# Fitting a nanobody to the aromatic face of a tRNA methyltransferase

A phenylalanine projects from a helix near the N-terminus of our target, a tRNA methyltransferase from Bacillaceae (the sequence may be just one domain). It belongs to a largely hydrophobic site that extends toward a charged C-terminal tail. All structures and outcomes here come from model predictions, not from experiments.

Target sequence: MKIFENIVNHKVNNITGEELLKYAEPFKLEITKSQANKIAQYLRSTKVNIFDDKERVVLVKEIAKIAGPETAKEVNKLFVLFTKDKKK

Starting nanobody: EVQLLESGGGLVQPGGSLRLSCAASGFIFLLSFMSWVRQAPGKGPEWVSAIYVLFGLMDYADSVKGRFTISRDNSKNTLYLQMNSLRAEDTAVYYCAKTNGSSPEDFDYRGQGTLVTVSS

Backbone model:
Amino acid sequence: MKIFENIVNHKVNNITGEELLKYAEPFKLEITKSQANKIAQYLRSTKVNIFDDKERVVLVKEIAKIAGPETAKEVNKLFVLFTKDKKK
Amino acid sequence: EVQLLESGGGLVQPGGSLRLSCAASGFIFLLSFMSWVRQAPGKGPEWVSAIYVLFGLMDYADSVKGRFTISRDNSKNTLYLQMNSLRAEDTAVYYCAKTNGSSPEDFDYRGQGTLVTVSS
């Protein structure tokens, strides 16, 4: 069982727009409050497993619709780092 | 390369307090699951506490709940353990650990440790 994945998915799927803005800040993601609220609402409604490659691709496409393709590209880079082992 | 350096251990009387620090480098601290693990003389390692750094999600062993607090300073890449109401059974070498993401008790790396002695 992958305890980290369950904890992370639970947090992601219950995230608020304010939390999303707060967590995005250290990574210099330019997301407006309105965009963050829309993304958070999508996450709460779909119960995404961000560690599943197919579900993550769908999420990234939805982020592109809400916040534009450049923001989606940056978020995808973070998802890759977040969901992959960093050691070689 | 991953580097973890613990500090802040020492001799303290029962009921006392200590704050341990762990300076971290060589990895993305914000995307890490970090732990404190302790090892008393003649015993195996015992998990104490863990934090998922980005979200601030924390957990504690039952033996330290209410007495110990894990925290971090993301601007300094530093993990902390505030230990209050110390008891003789808390005597151990305390290690800061970067876990492999499977379990709080599993880790890829740990530091050299810092000795905490609780004695009258």

That phenylalanine is target Phe4, and the nanobody initially covers it with Phe33 in CDR1, the first of its three binding loops. Leu30 and Leu31 in the same loop meet target Phe27, while CDR2 lies against a patch that includes target Val8, Tyr23 and Phe82.

Each variant is made from, and compared with, the best design so far, called the baseline. Residues belong to the nanobody unless marked as the target's.

## The tail and the N-terminal helix

The first variant carries Asp108→Tyr in CDR3, and predicted affinity stays about level. The aspartate only grazes target Lys87, and the tyrosine variant cannot be placed reliably, so there is no sign that a ring helps here. Asp108 stays.

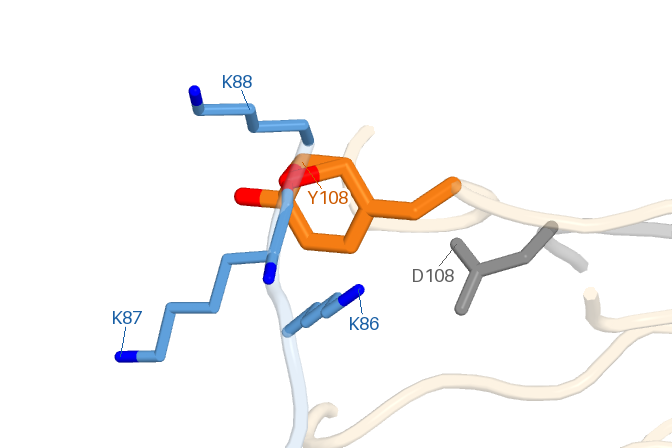
Asp108→Tyr near target Lys86, Lys87 and Lys88, with the old side chain in gray, the new one in orange and target residues in blue. Each close-up shows one of several predicted models, with close polar atoms joined by dashes; some don't hold up in repeat predictions, and the text doesn't count them.

Next come Phe33→Val, Tyr52→Ile and Ser102→Val, one in each loop, and predicted affinity rises. Val33 still rests on target Phe4. Ile52 keeps the tyrosine's contacts with target Val8 and Phe82 and adds target Phe4, while Val102, like the serine, only brushes target Met1 and Phe4. Nearby, Leu57 gains packing against target Lys11.

Compact, branched side chains may fit around the target's phenylalanine better than bulky rings do, though no edit can be credited alone. All three enter the baseline.

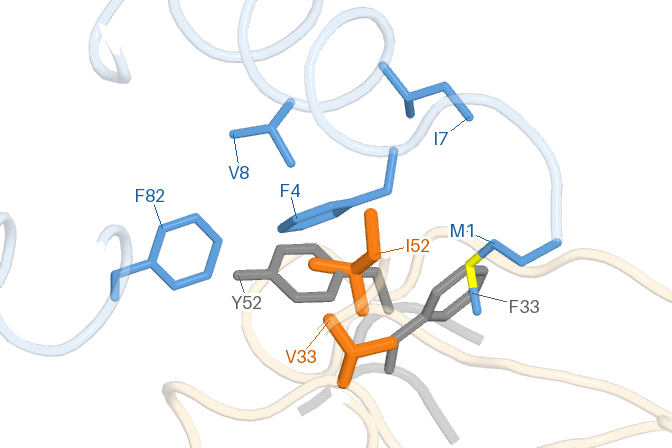
Tyr52→Ile and Phe33→Val beside target Met1, Phe4, Ile7, Val8 and Phe82.

## The leucines of CDR1 and CDR2

With Leu57→Ser in CDR2, the modelled interaction gets much weaker. Leucine lies against target Ile7 and Lys11, whose long side chain offers hydrocarbon surface as well as a charge. Serine is probably too short and polar to cover that surface, although the variant has no dependable pose to confirm it.

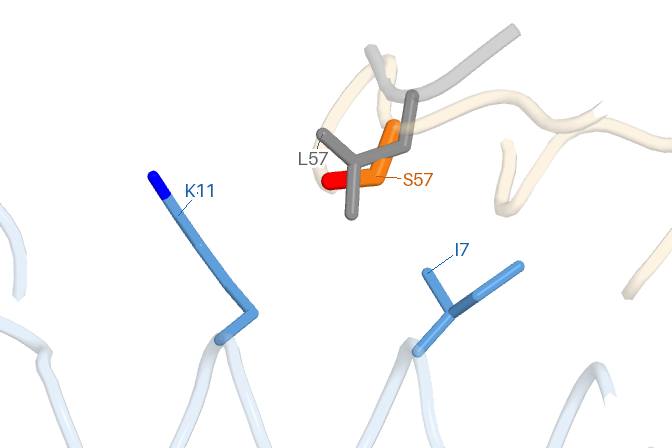
Leu57→Ser next to target Ile7 and Lys11.

Leu31→Lys in CDR1 sends predicted affinity sharply down. The leucine sits against target Phe27 and Leu81. Where the lysine goes is uncertain, but burying a charge between such oily neighbours would probably be costly.

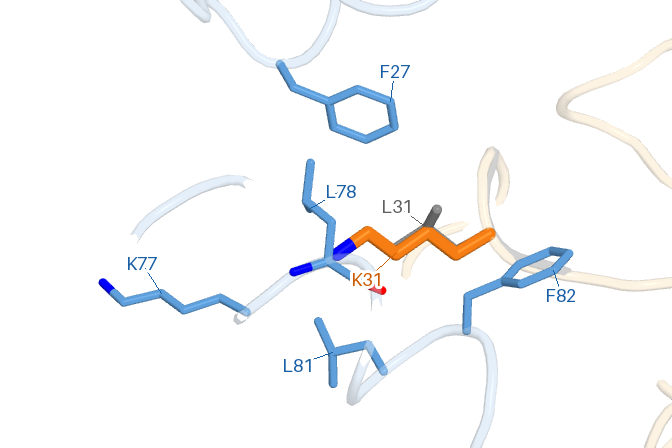
Leu31→Lys, overlaid on the earlier pose, among target Phe27, Lys77, Leu78, Leu81 and Phe82.

One position earlier, the edit is Leu30→Ile, and predicted affinity falls. Leu30 leans on target Pro26 and Phe27, while the variant's placement is unresolved. Since the two side chains are isomers, the loss suggests that shape matters here as well as hydrophobicity. All three leucines remain.

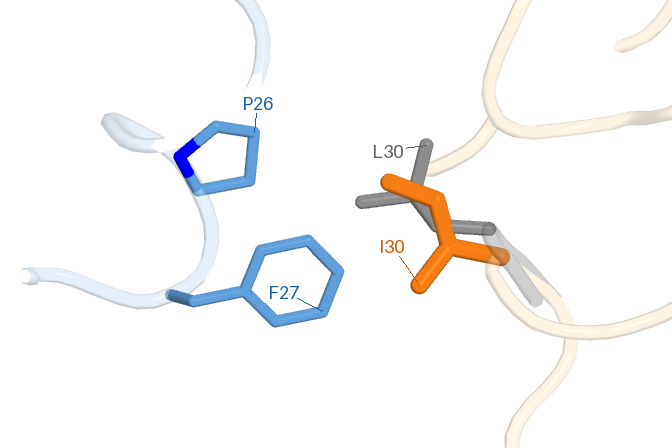
Leu30→Ile beside target Pro26 and Phe27.

## The base of CDR3 and the tip of CDR2

Phe107→Ile in CDR3 makes the modelled interaction stronger. Neither side chain holds a steady contact with the target, so the effect is presumably indirect, perhaps through how the loop sits. Elsewhere, Val102 settles onto target Phe4 and Leu54 loses touch with target Phe27. Ile107 is carried forward.

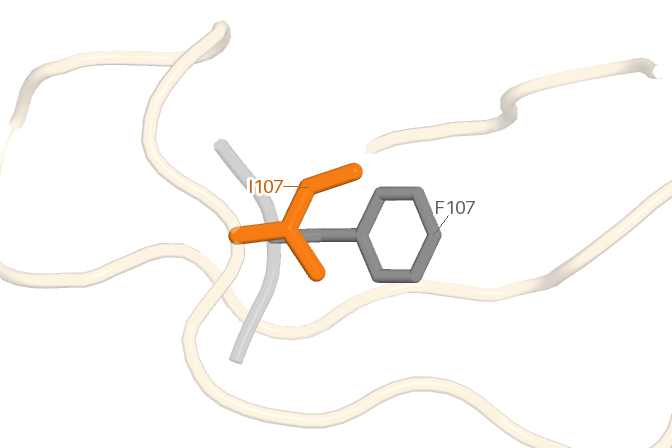
Phe107→Ile, with no target residue near enough to be drawn.

Pairing Leu54→Ile with Leu57→Ser leaves predicted affinity roughly unchanged. Leu54 rests on target Tyr23, whereas Ile54 also reaches target Phe27, and Phe55 gains packing on target Val8. Ser57 gives up the leucine's contacts and merely skims target Ile7. Gains and losses may be cancelling, and the baseline stays as it is.

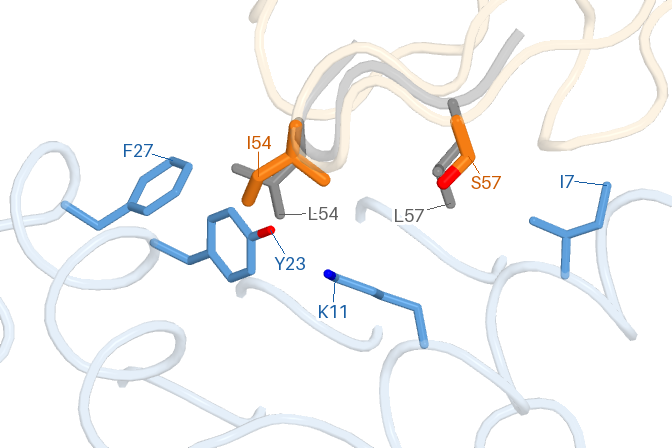
Leu54→Ile and Leu57→Ser with target Ile7, Lys11, Tyr23 and Phe27.

When Leu57→Ser is made alone on this baseline, predicted affinity falls steeply. Packing against target Ile7 and Lys11 again shrinks to a glancing touch on the former. This variant differs from the previous one only at position 54, which implies that Ile54 compensates for the serine there.

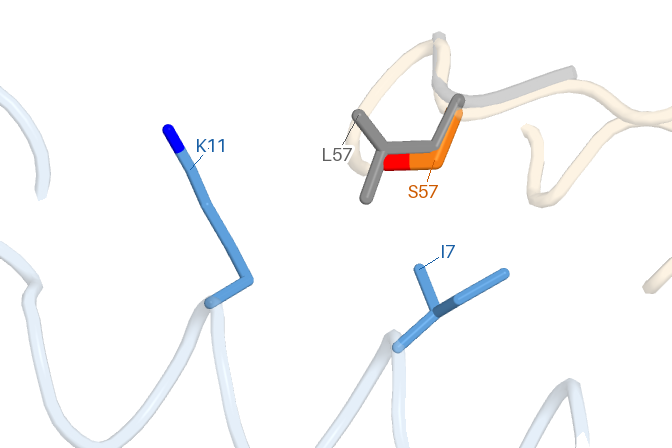
Leu57→Ser shown against target Ile7 and Lys11.

## Around the edges of the site

Gly101→Glu in CDR3 weakens the modelled interaction greatly. Glycine just brushes target Asp85, while glutamate lies against target Met1, and Leu54 regains target Phe27. Those added contacts do not explain the loss. The loop may need glycine's flexibility, or an acid may be unwelcome near the target's aspartate.

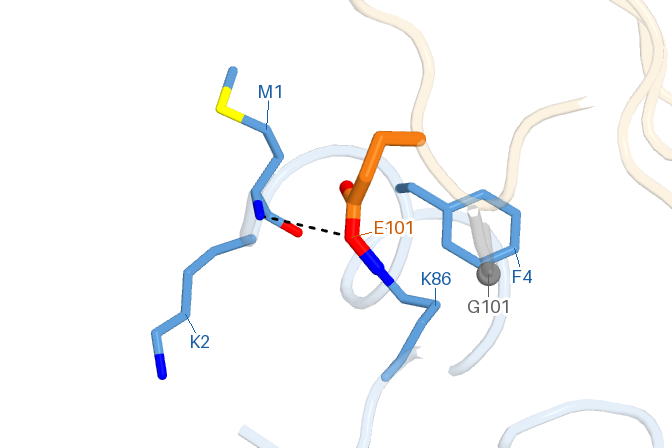
Gly101→Glu, with the old binder overlaid on the new pose, near target Met1, Lys2, Phe4 and Lys86.

The next variant combines Leu54→Ile, Leu57→Ser and Asn100→Arg, and predicted affinity falls a long way. The first two edits are about neutral as a pair, which points to the arginine in CDR3. Asn100 lightly touches target Asp85, so a salt bridge might seem within reach, but no reliable pose emerges. Arginine may simply be too long for the space.

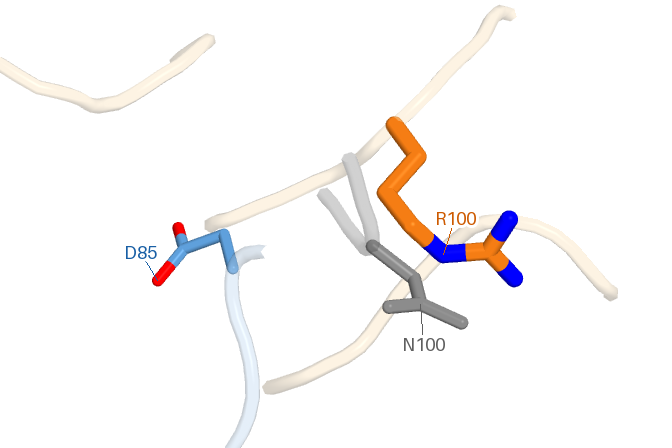
Asn100→Arg, overlaid on the earlier pose, beside target Asp85.

Back in CDR1, Leu30→Tyr makes the modelled interaction far weaker. Tyrosine keeps the packing on target Pro26 and Phe27 and even adds a hydrogen bond to that proline's backbone, so the contacts do not account for the result. An extra hydrogen bond is no guarantee of a better fit, and Leu30 stays.

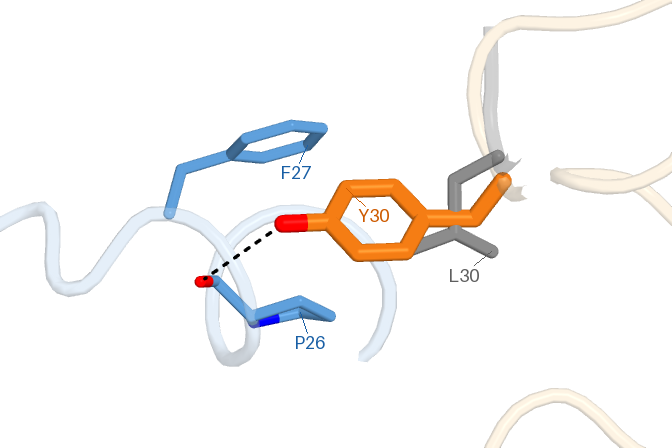
Leu30→Tyr against target Pro26 and Phe27.

## The hydrophobic centre and its neighbours

Predicted affinity drops heavily with Ile52→Tyr, Lys98→Tyr and Val102→Phe. In the baseline, Ile52 contacts target Phe4, Ile7, Val8 and Phe82, and Val102 contacts target Phe4, Phe51 and Phe82. Lys98 has no steady partner on the target. New rings at 52 and 102 could crowd this shared patch, but the pose is uncertain and the edits cannot be separated.

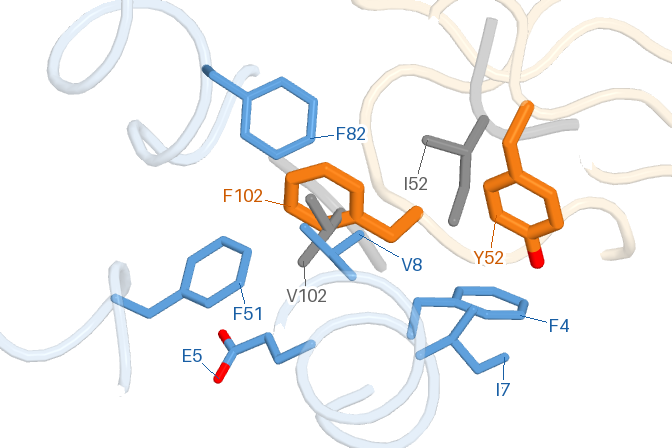
Val102→Phe and Ile52→Tyr among target Phe4, Glu5, Ile7, Val8, Phe51 and Phe82.

After Pro104→Arg in CDR3, the modelled interaction is about as strong as before. Proline rests on target Phe4. Arginine instead lies along target Met1 and Ile3 and hydrogen-bonds to the methionine's backbone. It looks like an even trade, and proline is retained.

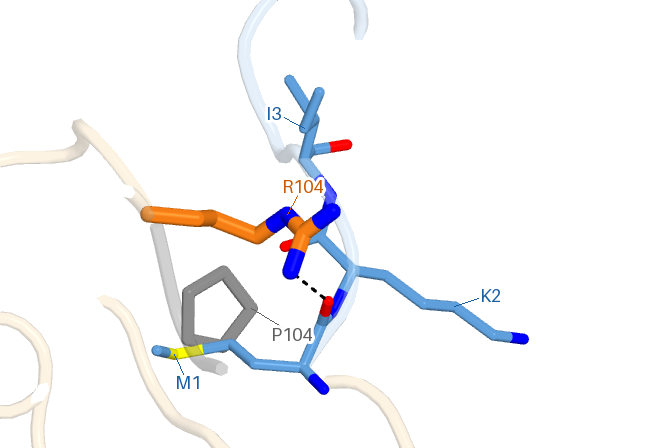
Pro104→Arg, with the old binder overlaid on the new pose, beside target Met1, Lys2 and Ile3.

Ile52→Leu and Asp108→Glu together cause a large fall in predicted affinity. Asp108 has no steady target contact in this baseline, while Ile52 sits amid target Phe4, Ile7, Val8 and Phe82. Altered branching at 52 is therefore the likelier cause, though neither edit is tested alone and no trustworthy pose is available.

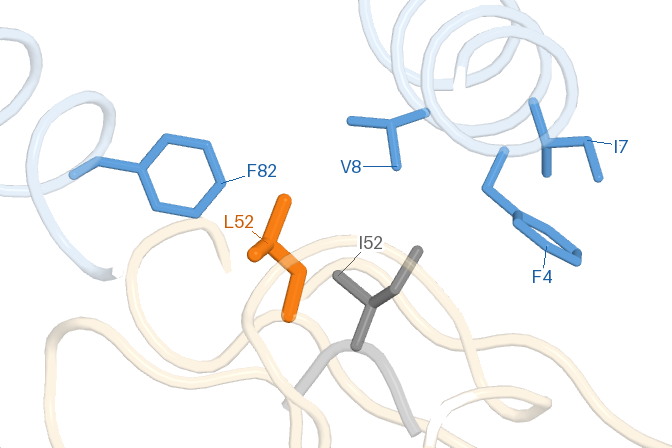
Ile52→Leu amid target Phe4, Ile7, Val8 and Phe82.

With Leu31→Ile, Leu57→Lys and Glu105→Arg, the modelled interaction weakens markedly. Before the edits, Leu31 contacts target Phe27, Leu81 and Phe82, Leu57 covers target Ile7 and Lys11, and Glu105 grazes target Met1. The new arrangement is unresolved. Reshaping position 31 or putting a positive charge beside the target's lysine could each contribute.

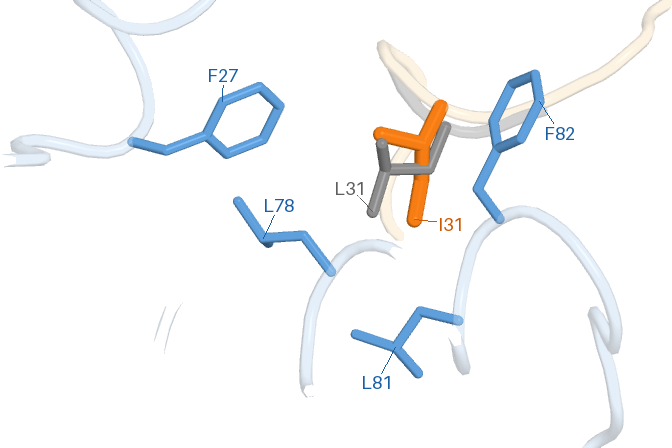
Leu31→Ile, overlaid on the earlier pose, with target Phe27, Leu78, Leu81 and Phe82.

Val102→Ile makes little difference to predicted affinity. Both side chains nestle against target Phe4, Phe51 and Phe82. There seems to be room for an extra carbon but no reward for it, so valine stays.

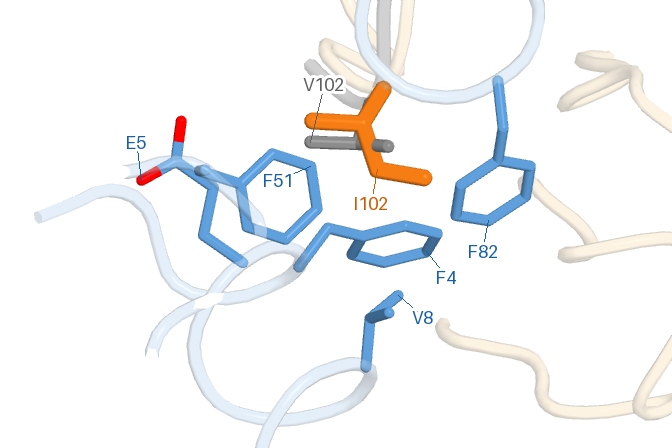
Val102→Ile near target Phe4, Glu5, Val8, Phe51 and Phe82.

Another variant brings together Leu30→Phe, Ile52→Met and Leu57→Val, and predicted affinity falls far below the baseline. The edits put a ring where leucine meets target Pro26 and Phe27, a flexible chain in the central patch, and a shorter chain by target Ile7 and Lys11. With no reliable pose, the cause cannot be assigned, but keeping all three hydrophobic is evidently not enough.

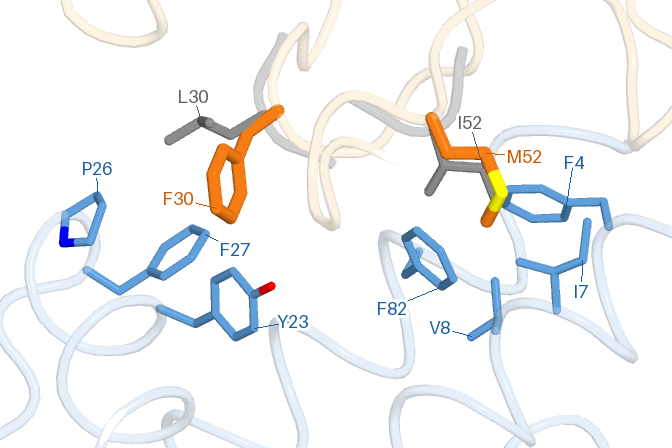
Ile52→Met and Leu30→Phe with target Phe4, Ile7, Val8, Tyr23, Pro26, Phe27 and Phe82.

## The aromatic pair and the polar side of CDR3

Leu54→Ile is next paired with Ser103→Asp, and the modelled interaction gets stronger. Ile54 spans target Tyr23 and Phe27, where leucine reaches only the tyrosine. Asp103 turns a faint touch on target Met1 into packing. Elsewhere, Asn100 gains hydrogen bonds to target Asp85 and the backbone of target Lys86, although Asp106 comes close to the like charge of that aspartate.

The gain agrees with the earlier compensation by Ile54, but Asp103 could also contribute. Both edits join the baseline.

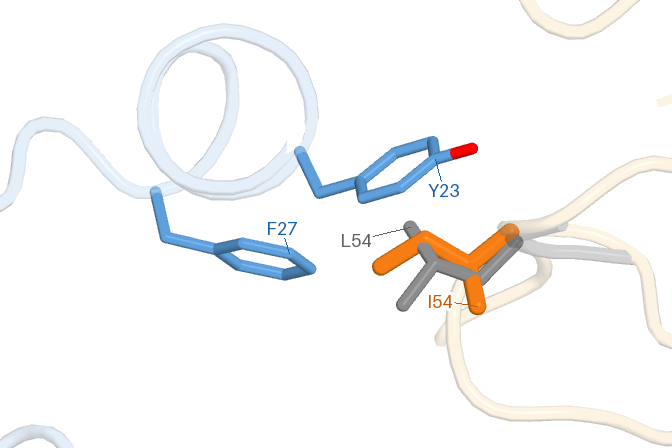
Leu54→Ile beside target Tyr23 and Phe27.

With Asn100→Thr, predicted affinity falls. Threonine rests against target Lys86 but makes none of the asparagine's hydrogen bonds, and Asp108 loses its packing and salt bridge with that lysine. Asp106 no longer sits close to target Asp85, but that relief apparently does not offset the lost polar contacts. Asn100 is kept.

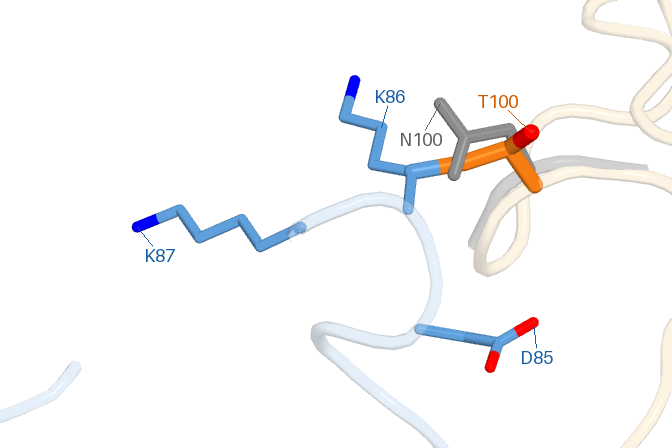
Asn100→Thr near target Asp85, Lys86 and Lys87.

## The whole interface

The best design overall carries Phe33→Val, Tyr52→Ile, Leu54→Ile, Ser102→Val, Ser103→Asp and Phe107→Ile. Its predicted affinity is far above that of the starting nanobody, and its interface is modelled with moderate confidence.

Final nanobody: EVQLLESGGGLVQPGGSLRLSCAASGFIFLLSVMSWVRQAPGKGPEWVSAIIVIFGLMDYADSVKGRFTISRDNSKNTLYLQMNSLRAEDTAVYYCAKTNGVDPEDIDYRGQGTLVTVSS

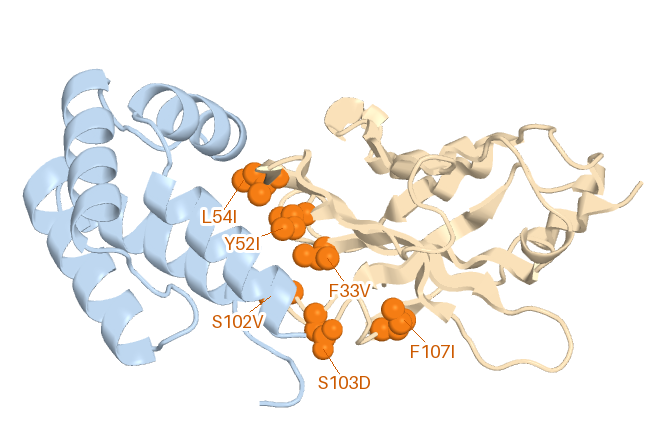
The final complex, with the target in pale blue, the nanobody in pale orange and side chains that differ from the start as orange spheres.

The predictions favor covering this target's aromatic rings with carefully shaped aliphatic side chains. Val33, Ile52 and valine or isoleucine at 102 suit the patch around target Phe4 and Phe82. Leu30, Leu31 and Ile54 surround target Phe27, and Leu57 covers target Ile7 and Lys11. Away from direct contact, isoleucine is preferred to phenylalanine at 107.

At the charged tail, they favor polar partners: Asn100 for hydrogen bonds, with Asp108 and Asp106 forming modelled salt bridges to target Lys86 and Lys87. The changes to avoid are isoleucine or tyrosine at 30, lysine at 31, an uncompensated serine at 57, arginine or threonine at 100, and glutamate at 101. Every variant that replaces Ile52 also loses predicted affinity, though always alongside other edits.